Interviewer: The target is the PadR N-terminal domain-containing transcription regulator from Candidatus Solincola: MPHGFGADWAQGRGVLKRLLGPAILLLLAEKPQHGYELMGKLKEMGVTQGRDPSVLYRFLRYLERSGMAESTLDDSGSGPARKVYNLTPDGMDMLDMWAANLEEFSSLLEQFKKRYQNLEGEKE

The starting minibinder is: DLTPEIFRGLFLVLKKMGADKSIIAKAMTNLFEAPASDEKEEYARRVLDYLEANPGASQEEIKKLMEEFLDWLEEEIEKAEEAAAQ

Folding the sequences together gives this model.
Amino acid sequence: MPHGFGADWAQGRGVLKRLLGPAILLLLAEKPQHGYELMGKLKEMGVTQGRDPSVLYRFLRYLERSGMAESTLDDSGSGPARKVYNLTPDGMDMLDMWAANLEEFSSLLEQFKKRYQNLEGEKE
Amino acid sequence: DLTPEIFRGLFLVLKKMGADKSIIAKAMTNLFEAPASDEKEEYARRVLDYLEANPGASQEEIKKLMEEFLDWLEEEIEKAEEAAAQ
Repeated sequence: MPHGFGADWAQGRGVLKRLLGPAILLLLAEKPQHGYELMGKLKEMGVTQGRDPSVLYRFLRYLERSGMAESTLDDSGSGPARKVYNLTPDGMDMLDMWAANLEEFSSLLEQFKKRYQNLEGEKE
Repeated sequence: DLTPEIFRGLFLVLKKMGADKSIIAKAMTNLFEAPASDEKEEYARRVLDYLEANPGASQEEIKKLMEEFLDWLEEEIEKAEEAAAQ
């Protein structure tokens, strides 16, 4: 049996955690960047939801091994060399697929918000 | 984890066949999020093999196959989340 209708919805955490992958793709599309920069931005977006930073690095390595991202070593500073990640053309295509999914979800969100706003007007 | 070659293969074949973009996006996300298991790898490999063997499959057939796979992946994710919450 599938889980109960309200379990993930009531907590909201499952939905946000599943956005981690798409969010990483989006941030890398905005600019190439280090893993530590990605982690900071993902926390600000609220998509980490308490998950261990190792999940981020596991996903980055997986994207690299599957050809969706690539990395170079940035050793231009006085500190240790660090990987800078960017999306490959296939990674950009994957992000584009996710963005195309957004329209379907947007319609549901608009309907939900409209119905909730009607309830607030009735509670006055 | 699912082997990177199966992950890439599924993405590339679905893209080549012109599958619905939202289905591709959901499949790739759920493949990463679902817990590692022999069952996940075997199912993913079977889907990839089927698509590679049937380049003439209709969009309706692709959608049905992928929706069944997505439903299975979602159930696996929910089971893992429920177990962790206990």

Designer: All structures and binding outcomes here are computed predictions, not laboratory measurements.

Interviewer: The first candidate changes binder glutamate 78 to lysine. That glutamate, in helix 4, lies near the target's similarly charged Asp8. Would this strengthen the grip?

Designer: No, predicted binding stays roughly where it was, so the baseline stands. The like-charge pairing disappears, but lysine finds no lasting partner, suggesting that the repulsion matters little.

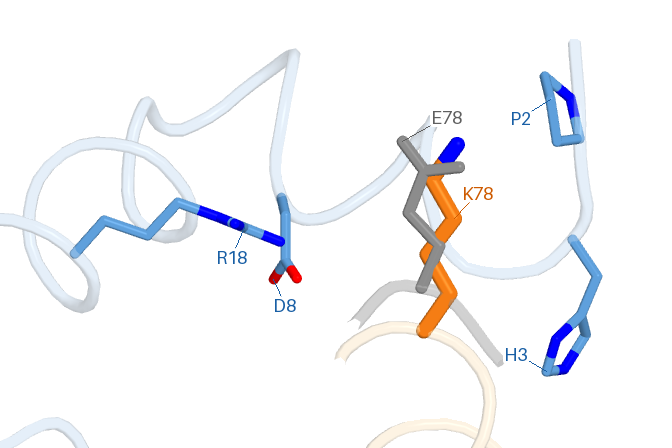
Glutamate 78 to lysine near target Asp8 and Arg18, with the old side chain gray, the new orange and target residues blue. These views use one predicted model apiece and draw its polar contacts as dashes; the text follows the consensus of the predictions, so the two can differ.

Interviewer: Take glutamate 33 to tryptophan with alanine 85 to glutamate. In helix 2, Glu33 rests against target Arg18 and forms a salt bridge with Arg51; Ala85 has no regular contact. Does the pair improve complementarity?

Designer: Yes, predicted binding improves, and this becomes the baseline. Trp33 lies against target Lys17, Leu20 and Val55 and hydrogen-bonds to Lys17's backbone. Glu85 merely approaches the like charge of target Asp8. Burying a large ring against nonpolar surface probably helps, though the changes come together.

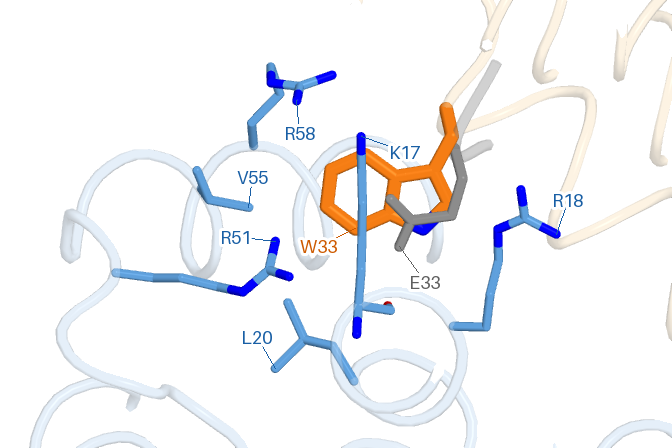
Glutamate 33 to tryptophan, with target Lys17, Arg18, Leu20, Arg51 and Val55.

Interviewer: Next come phenylalanine 11 to leucine, isoleucine 24 to alanine, leucine 31 to glycine and alanine 83 to glutamate. Phe11, in helix 1, touches target Met68, Asp90, Met94 and Met97. Ile24 meets Met94 and Met97, Leu31 grazes Tyr62, and Ala83 is free of the target. Should this set be avoided?

Designer: Yes, predicted binding drops sharply, and no reliable bound arrangement emerges. Smaller side chains may leave the target's methionines uncovered, and glycine may loosen helix 2, but no single change can be blamed.

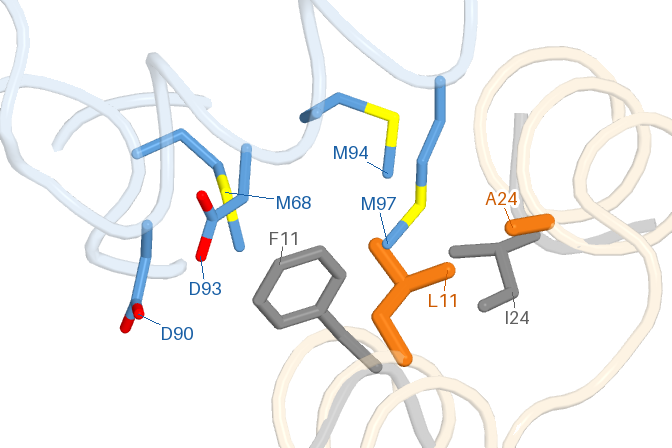
Phenylalanine 11 to leucine and isoleucine 24 to alanine, with target Met68, Met94 and Met97.

Interviewer: Asp1, at the binder's tip, makes a backbone hydrogen bond with target Arg65. Briefly: aspartate 1 to asparagine and binding?

Designer: Impairs it, the prediction says. Asn1 rests on target Tyr62 instead. Farther away, binder Phe32 loses target Arg58, while Trp33 loses Val55 and its hydrogen bond to Lys17. The cost may come from this wider shift.

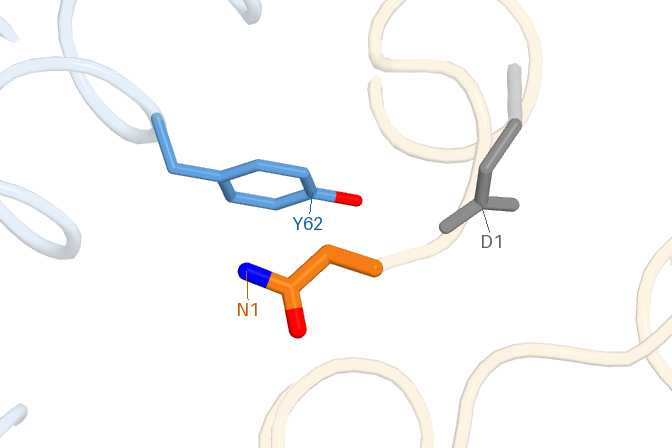
Aspartate 1 to asparagine beside target Tyr62, with the old binder laid onto the new pose.

Interviewer: Consider leucine 2 to isoleucine, proline 4 to asparagine, glutamate 5 to glutamine and phenylalanine 32 to histidine. Leu2 brushes target Arg65, Pro4 touches Tyr62, Arg65 and Ser66, and Glu5 pairs with Arg65. Phe32 sits against Arg58, Phe59 and Tyr62. I say these would impair recognition. True?

Designer: True, predicted recognition is severely impaired, leaving no trustworthy pose. Removing a salt bridge and putting a more polar ring among the target's aromatics are both plausible, inseparable causes.

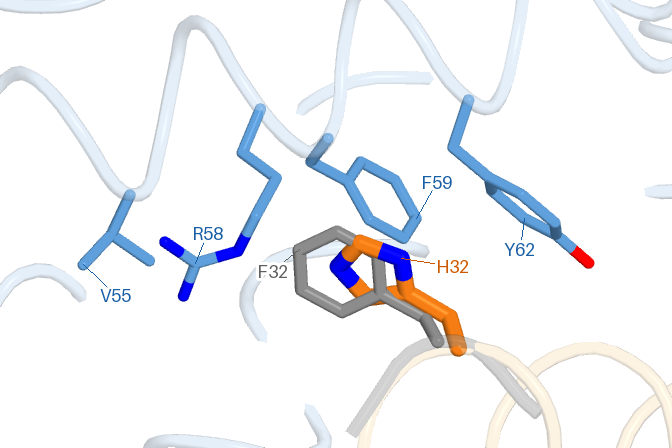
Phenylalanine 32 to histidine, with target Val55, Arg58, Phe59 and Tyr62.

Interviewer: Now aspartate 1 to asparagine joins phenylalanine 11 to histidine, lysine 21 to histidine and alanine 25 to valine. Asp1 bonds to target Arg65, and Phe11 covers Asp90 and the methionines. In helix 2, Lys21 touches target Met97 and Ala100, and Ala25 touches Trp98. Does this weaken the interaction?

Designer: No, the modelled interaction is essentially unaffected, and the baseline stays. His11 loses target Met97, His21 loses Ala100, and Val25 adds Met97, so gains may offset losses. Asn1 keeps the Arg65 bond here, suggesting that its effect depends on context.

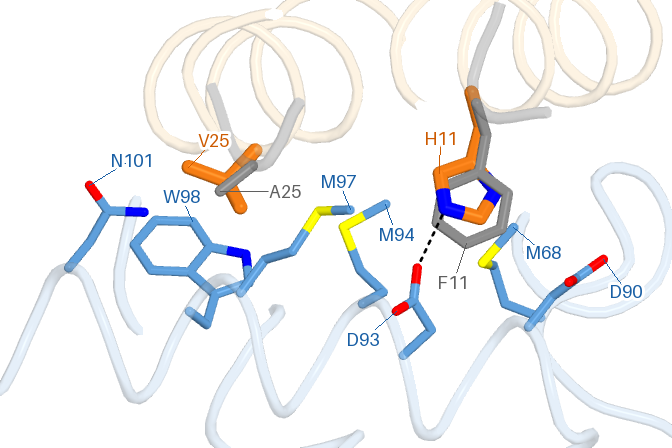
Phenylalanine 11 to histidine and alanine 25 to valine, with target Met68, Met94, Met97 and Trp98.

Interviewer: Pro4, early in helix 1, contacts target Tyr62, Arg65 and Ser66. Would proline 4 to alanine strengthen the grip?

Designer: Yes, it strengthens predicted binding and gives a new baseline. Ala4 keeps the same partners. Binder Met28 gains target Gly21, Trp98 and a backbone hydrogen bond with Tyr62, while Phe7 loses Met94. Removing proline's rigid ring perhaps lets the helices settle differently.

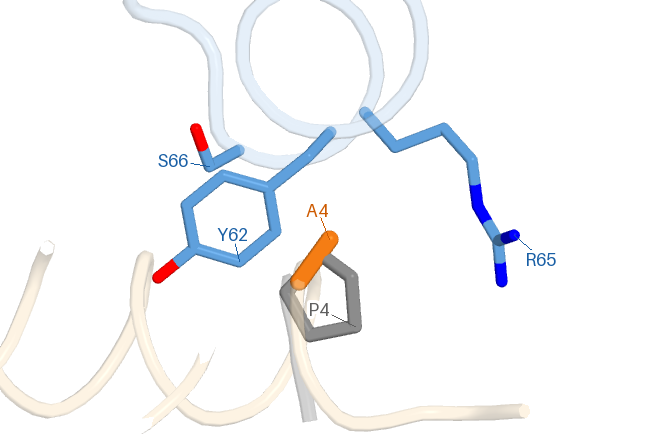
Proline 4 to alanine, with target Tyr62, Arg65 and Ser66.

Interviewer: What about lysine 15 to valine, isoleucine 24 to phenylalanine, lysine 26 to phenylalanine and glutamate 85 to glutamine? Lys15, in helix 1, bridges target Asp90 and Asp93 and touches Met97. Ile24 meets Met94 and Met97; the other two lack stable contacts. Is complementarity better?

Designer: No, predicted binding worsens greatly. Val15 loses all those partners, Phe24 keeps both methionines, Phe26 engages nothing and Gln85 just skims target Ala10. The lost salt bridges are my main suspect, although crowding by Phe24 could contribute.

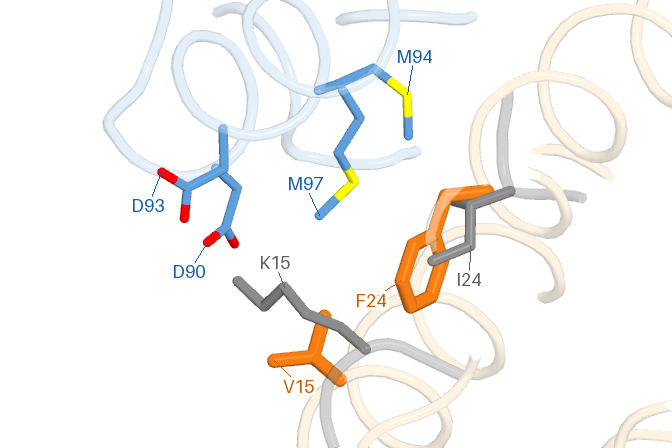
Isoleucine 24 to phenylalanine and lysine 15 to valine, with target Asp90, Asp93, Met94 and Met97.

Interviewer: Another candidate combines methionine 17 to glutamine, serine 22 to threonine, methionine 28 to alanine and lysine 63 to arginine. In helix 2, Ser22 grazes target Asn101, and Met28 contacts Gly21, Leu25, Tyr62, Met94 and Trp98. Met17 and Lys63 have no lasting target partners. Should we avoid it?

Designer: No, it boosts predicted binding, and all four carry forward. Thr22 reaches target Ala100, Asn101 and Glu104. Ala28 retains Met94, Trp98 and the backbone bond with Tyr62, while Gln17 and Arg63 stay unengaged. Binder Lys21 gains a salt bridge with target Asp96, though Ala4 and Phe7 shed some contacts. Helix 2 may seat more snugly, but the credit belongs to the group.

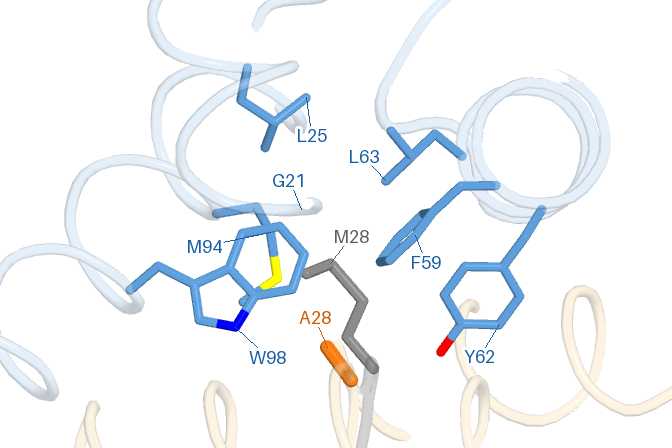
Methionine 28 to alanine, with target Gly21, Leu25, Tyr62, Met94 and Trp98.

Interviewer: Phe32 lies against target Arg58, Phe59 and Tyr62, and Glu81, in helix 4, pairs with target Lys17. Briefly: phenylalanine 32 to leucine plus glutamate 81 to aspartate?

Designer: Predicted binding falls a long way. Asp81 keeps the salt bridge, whereas Leu32 loses target Arg58. Binder Ala28 also loses its bond with Tyr62, and Lys21 its bridge to Asp96. This hints that phenylalanine's broad, flat ring matters, without isolating it.

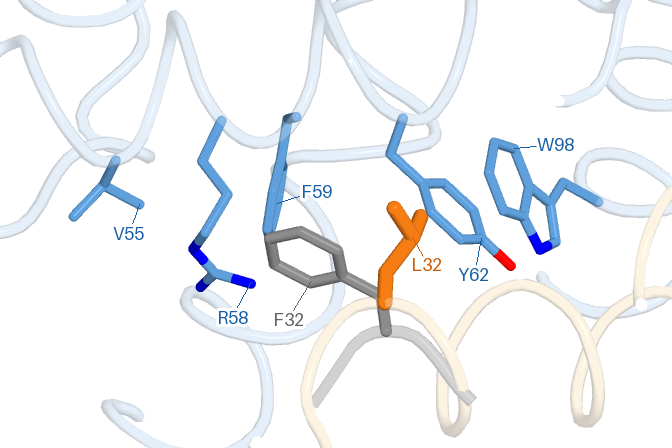
Phenylalanine 32 to leucine, with target Arg58, Phe59 and Tyr62.

Interviewer: Trp33 now touches target Lys17, Val55 and Phe59. Suppose I claim that tryptophan 33 to aspartate would impair recognition. True?

Designer: True, it is predicted to suffer. Asp33 makes no lasting contact, and binder Lys21 and Ala25 lose contacts farther along the helix. Despite the positive charges nearby, this patch appears to prefer a large ring to an acid.

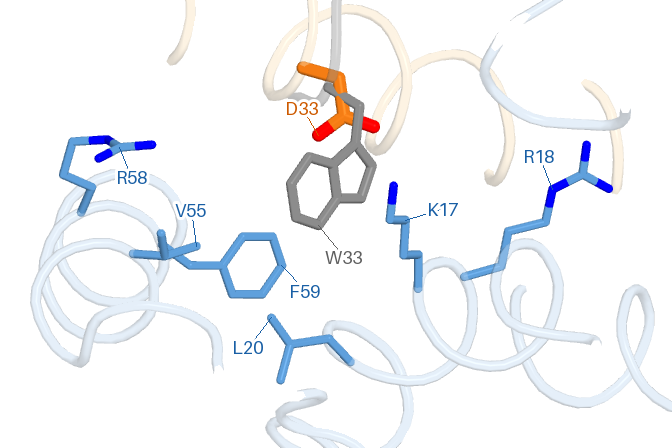
Tryptophan 33 to aspartate, with target Lys17, Arg18, Val55 and Phe59.

Interviewer: Do leucine 2 to alanine and glycine 56 to asparagine weaken the interaction? Both positions are in loops, without regular target contacts.

Designer: No, the prediction hardly moves, so neither is kept. Ala2 brushes target Arg65 and Asn56 engages nothing, probably leaving the main interface undisturbed.

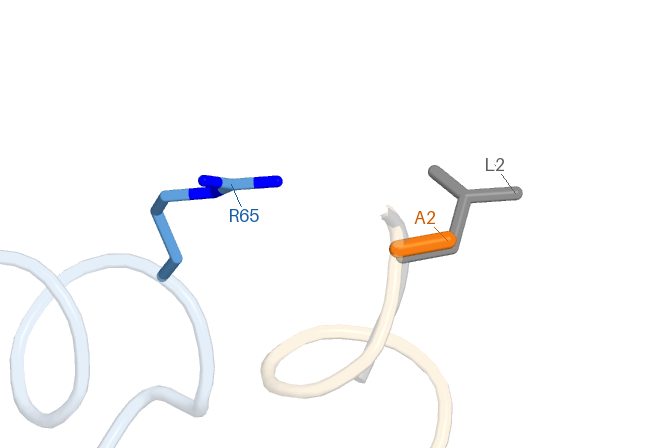
Leucine 2 to alanine beside target Arg65.

Interviewer: Would leucine 2 to alanine alone, at that unengaged position, strengthen the grip?

Designer: No, expected binding stays about level. Ala2 again only skims target Arg65, apparently too lightly to matter.

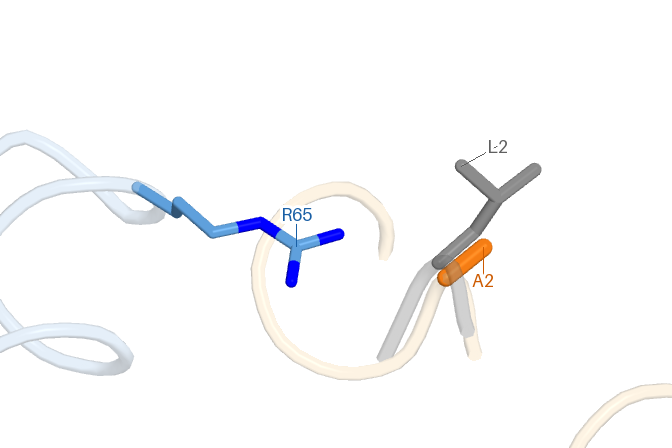
Leucine 2 to alanine alone, with target Arg65.

Interviewer: Take alanine 4 to proline, threonine 22 to serine, alanine 28 to methionine and tryptophan 33 to glutamate. Ala4 touches target Tyr62 and Arg65; Thr22 meets Ala100, Asn101 and Glu104. Ala28 contacts Tyr62, Met94 and Trp98, and Trp33 covers Lys17, Val55 and Phe59. Does restoring these starting residues improve complementarity?

Designer: No, computed binding is far worse. Pro4 adds target Ser66, Ser22 hydrogen-bonds to Asn101 and Glu33 pairs with Arg18. However, Met28 keeps only Met94, and binder Asp1 and Glu5 release target Arg65. The new polar contacts seemingly cannot replace what is lost.

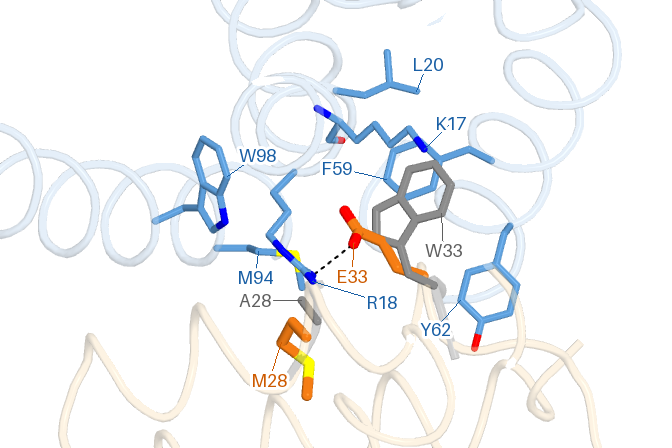
Tryptophan 33 to glutamate and alanine 28 to methionine, with target Lys17, Arg18, Tyr62, Met94 and Trp98.

Interviewer: Should leucine 2 to alanine with leucine 12 to arginine be avoided? Leu2 is unengaged, and Leu12, in helix 1, grazes target Asp90.

Designer: Not necessarily; the pair is predicted to be neutral. Arg12 forms a salt bridge with Asp90 and Ala2 brushes target Arg65, while binder Thr29 loses target Arg18. Binder Lys15 already pairs with Asp90, so another positive charge may add little.

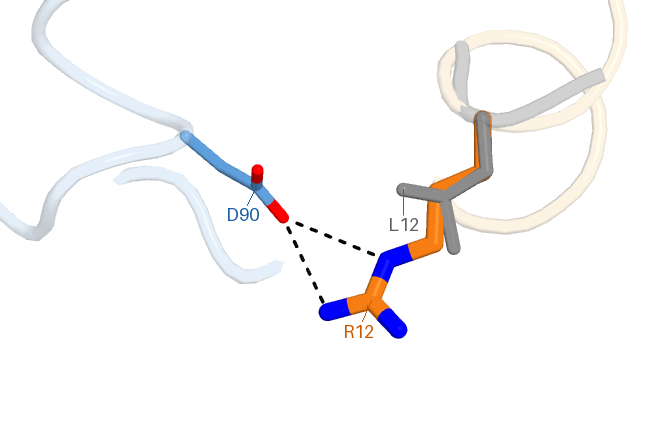
Leucine 12 to arginine, with target Asp90.

Interviewer: Briefly: leucine 12 to arginine alone, replacing that light touch on target Asp90?

Designer: No appreciable predicted effect. Here Arg12 holds no stable contact, which suggests that the bridge is marginal. Leucine stays.

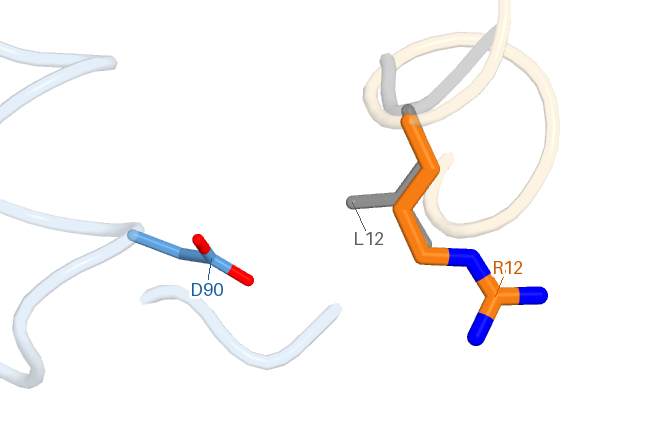
Leucine 12 to arginine alone, beside target Asp90.

Interviewer: Ala36 sits in a binder loop, without lasting target contact. Alanine 36 to proline would impair recognition: true?

Designer: Not true; modelled recognition stays steady. Pro36 is equally unengaged, and the loop seems to accommodate its rigidity.

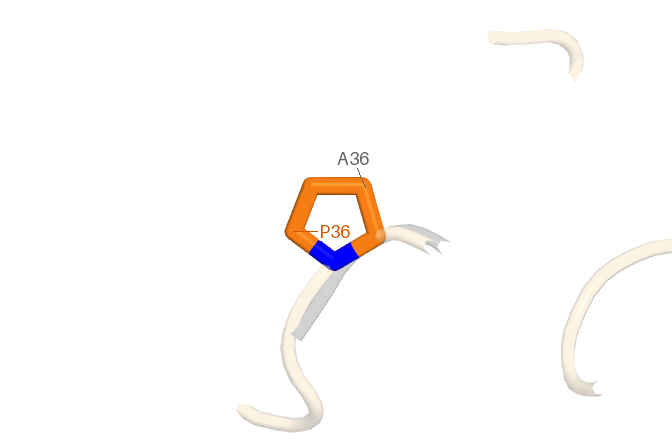
Alanine 36 to proline, with no target residue close enough to draw.

Interviewer: Does leucine 2 to alanine with aspartate 71 to glutamate weaken the interaction? Neither Leu2 nor Asp71, in helix 4, regularly touches the target.

Designer: No, it is essentially unchanged in the prediction, and the baseline holds. Ala2 skims target Arg65, while Glu71 keeps the same charge and presumably remains too remote to contribute.

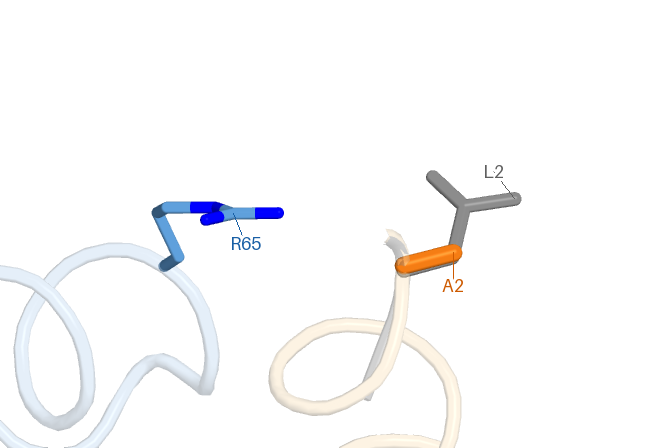
Leucine 2 to alanine, with target Arg65.

Interviewer: Which design comes out best?

Designer: The baseline carrying Ala4, Gln17, Thr22, Ala28, Trp33, Arg63 and Glu85. It is predicted to bind far better than the start, with a confidently modelled interface.

Its sequence is: DLTAEIFRGLFLVLKKQGADKTIIAKAATNLFWAPASDEKEEYARRVLDYLEANPGASQEEIRKLMEEFLDWLEEEIEKAEEAAEQ

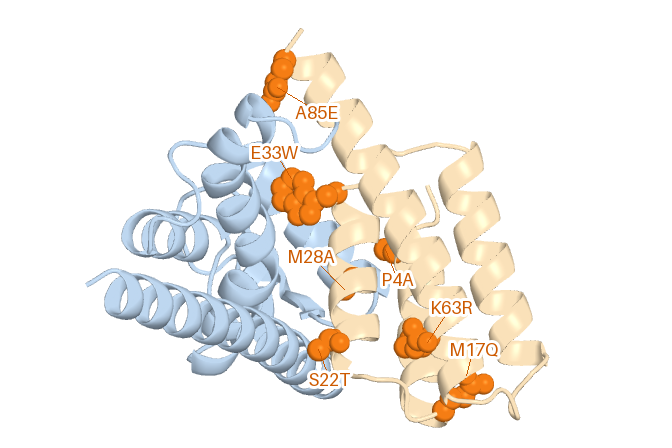
The final complex, with the target pale blue, the binder pale orange and side chains differing from the start as orange spheres.

Interviewer: What does this target want from a binder?

Designer: The predictions favor large aromatics at binder positions 32 and 33, against target Lys17, Val55, Arg58, Phe59 and Tyr62. Binder Phe7, Phe11 and Ile24 supply nonpolar cover for the methionine patch around target Met94 and Met97. Alanine is favored over proline at 4, and alanine at 28 with threonine at 22 suits the target helix bearing Trp98.

Around this core, the favored design matches charges: binder Lys15 with target Asp90 and Asp93, Lys21 with Asp96, Glu5 with Arg65, and Glu81 with Lys17.

The predictions argue against acids at 33 and, less certainly because those changes come in groups, against replacing Phe32 or Lys15 or shrinking several nonpolar side chains together. Peripheral changes, even those adding a salt bridge, offer little expected gain.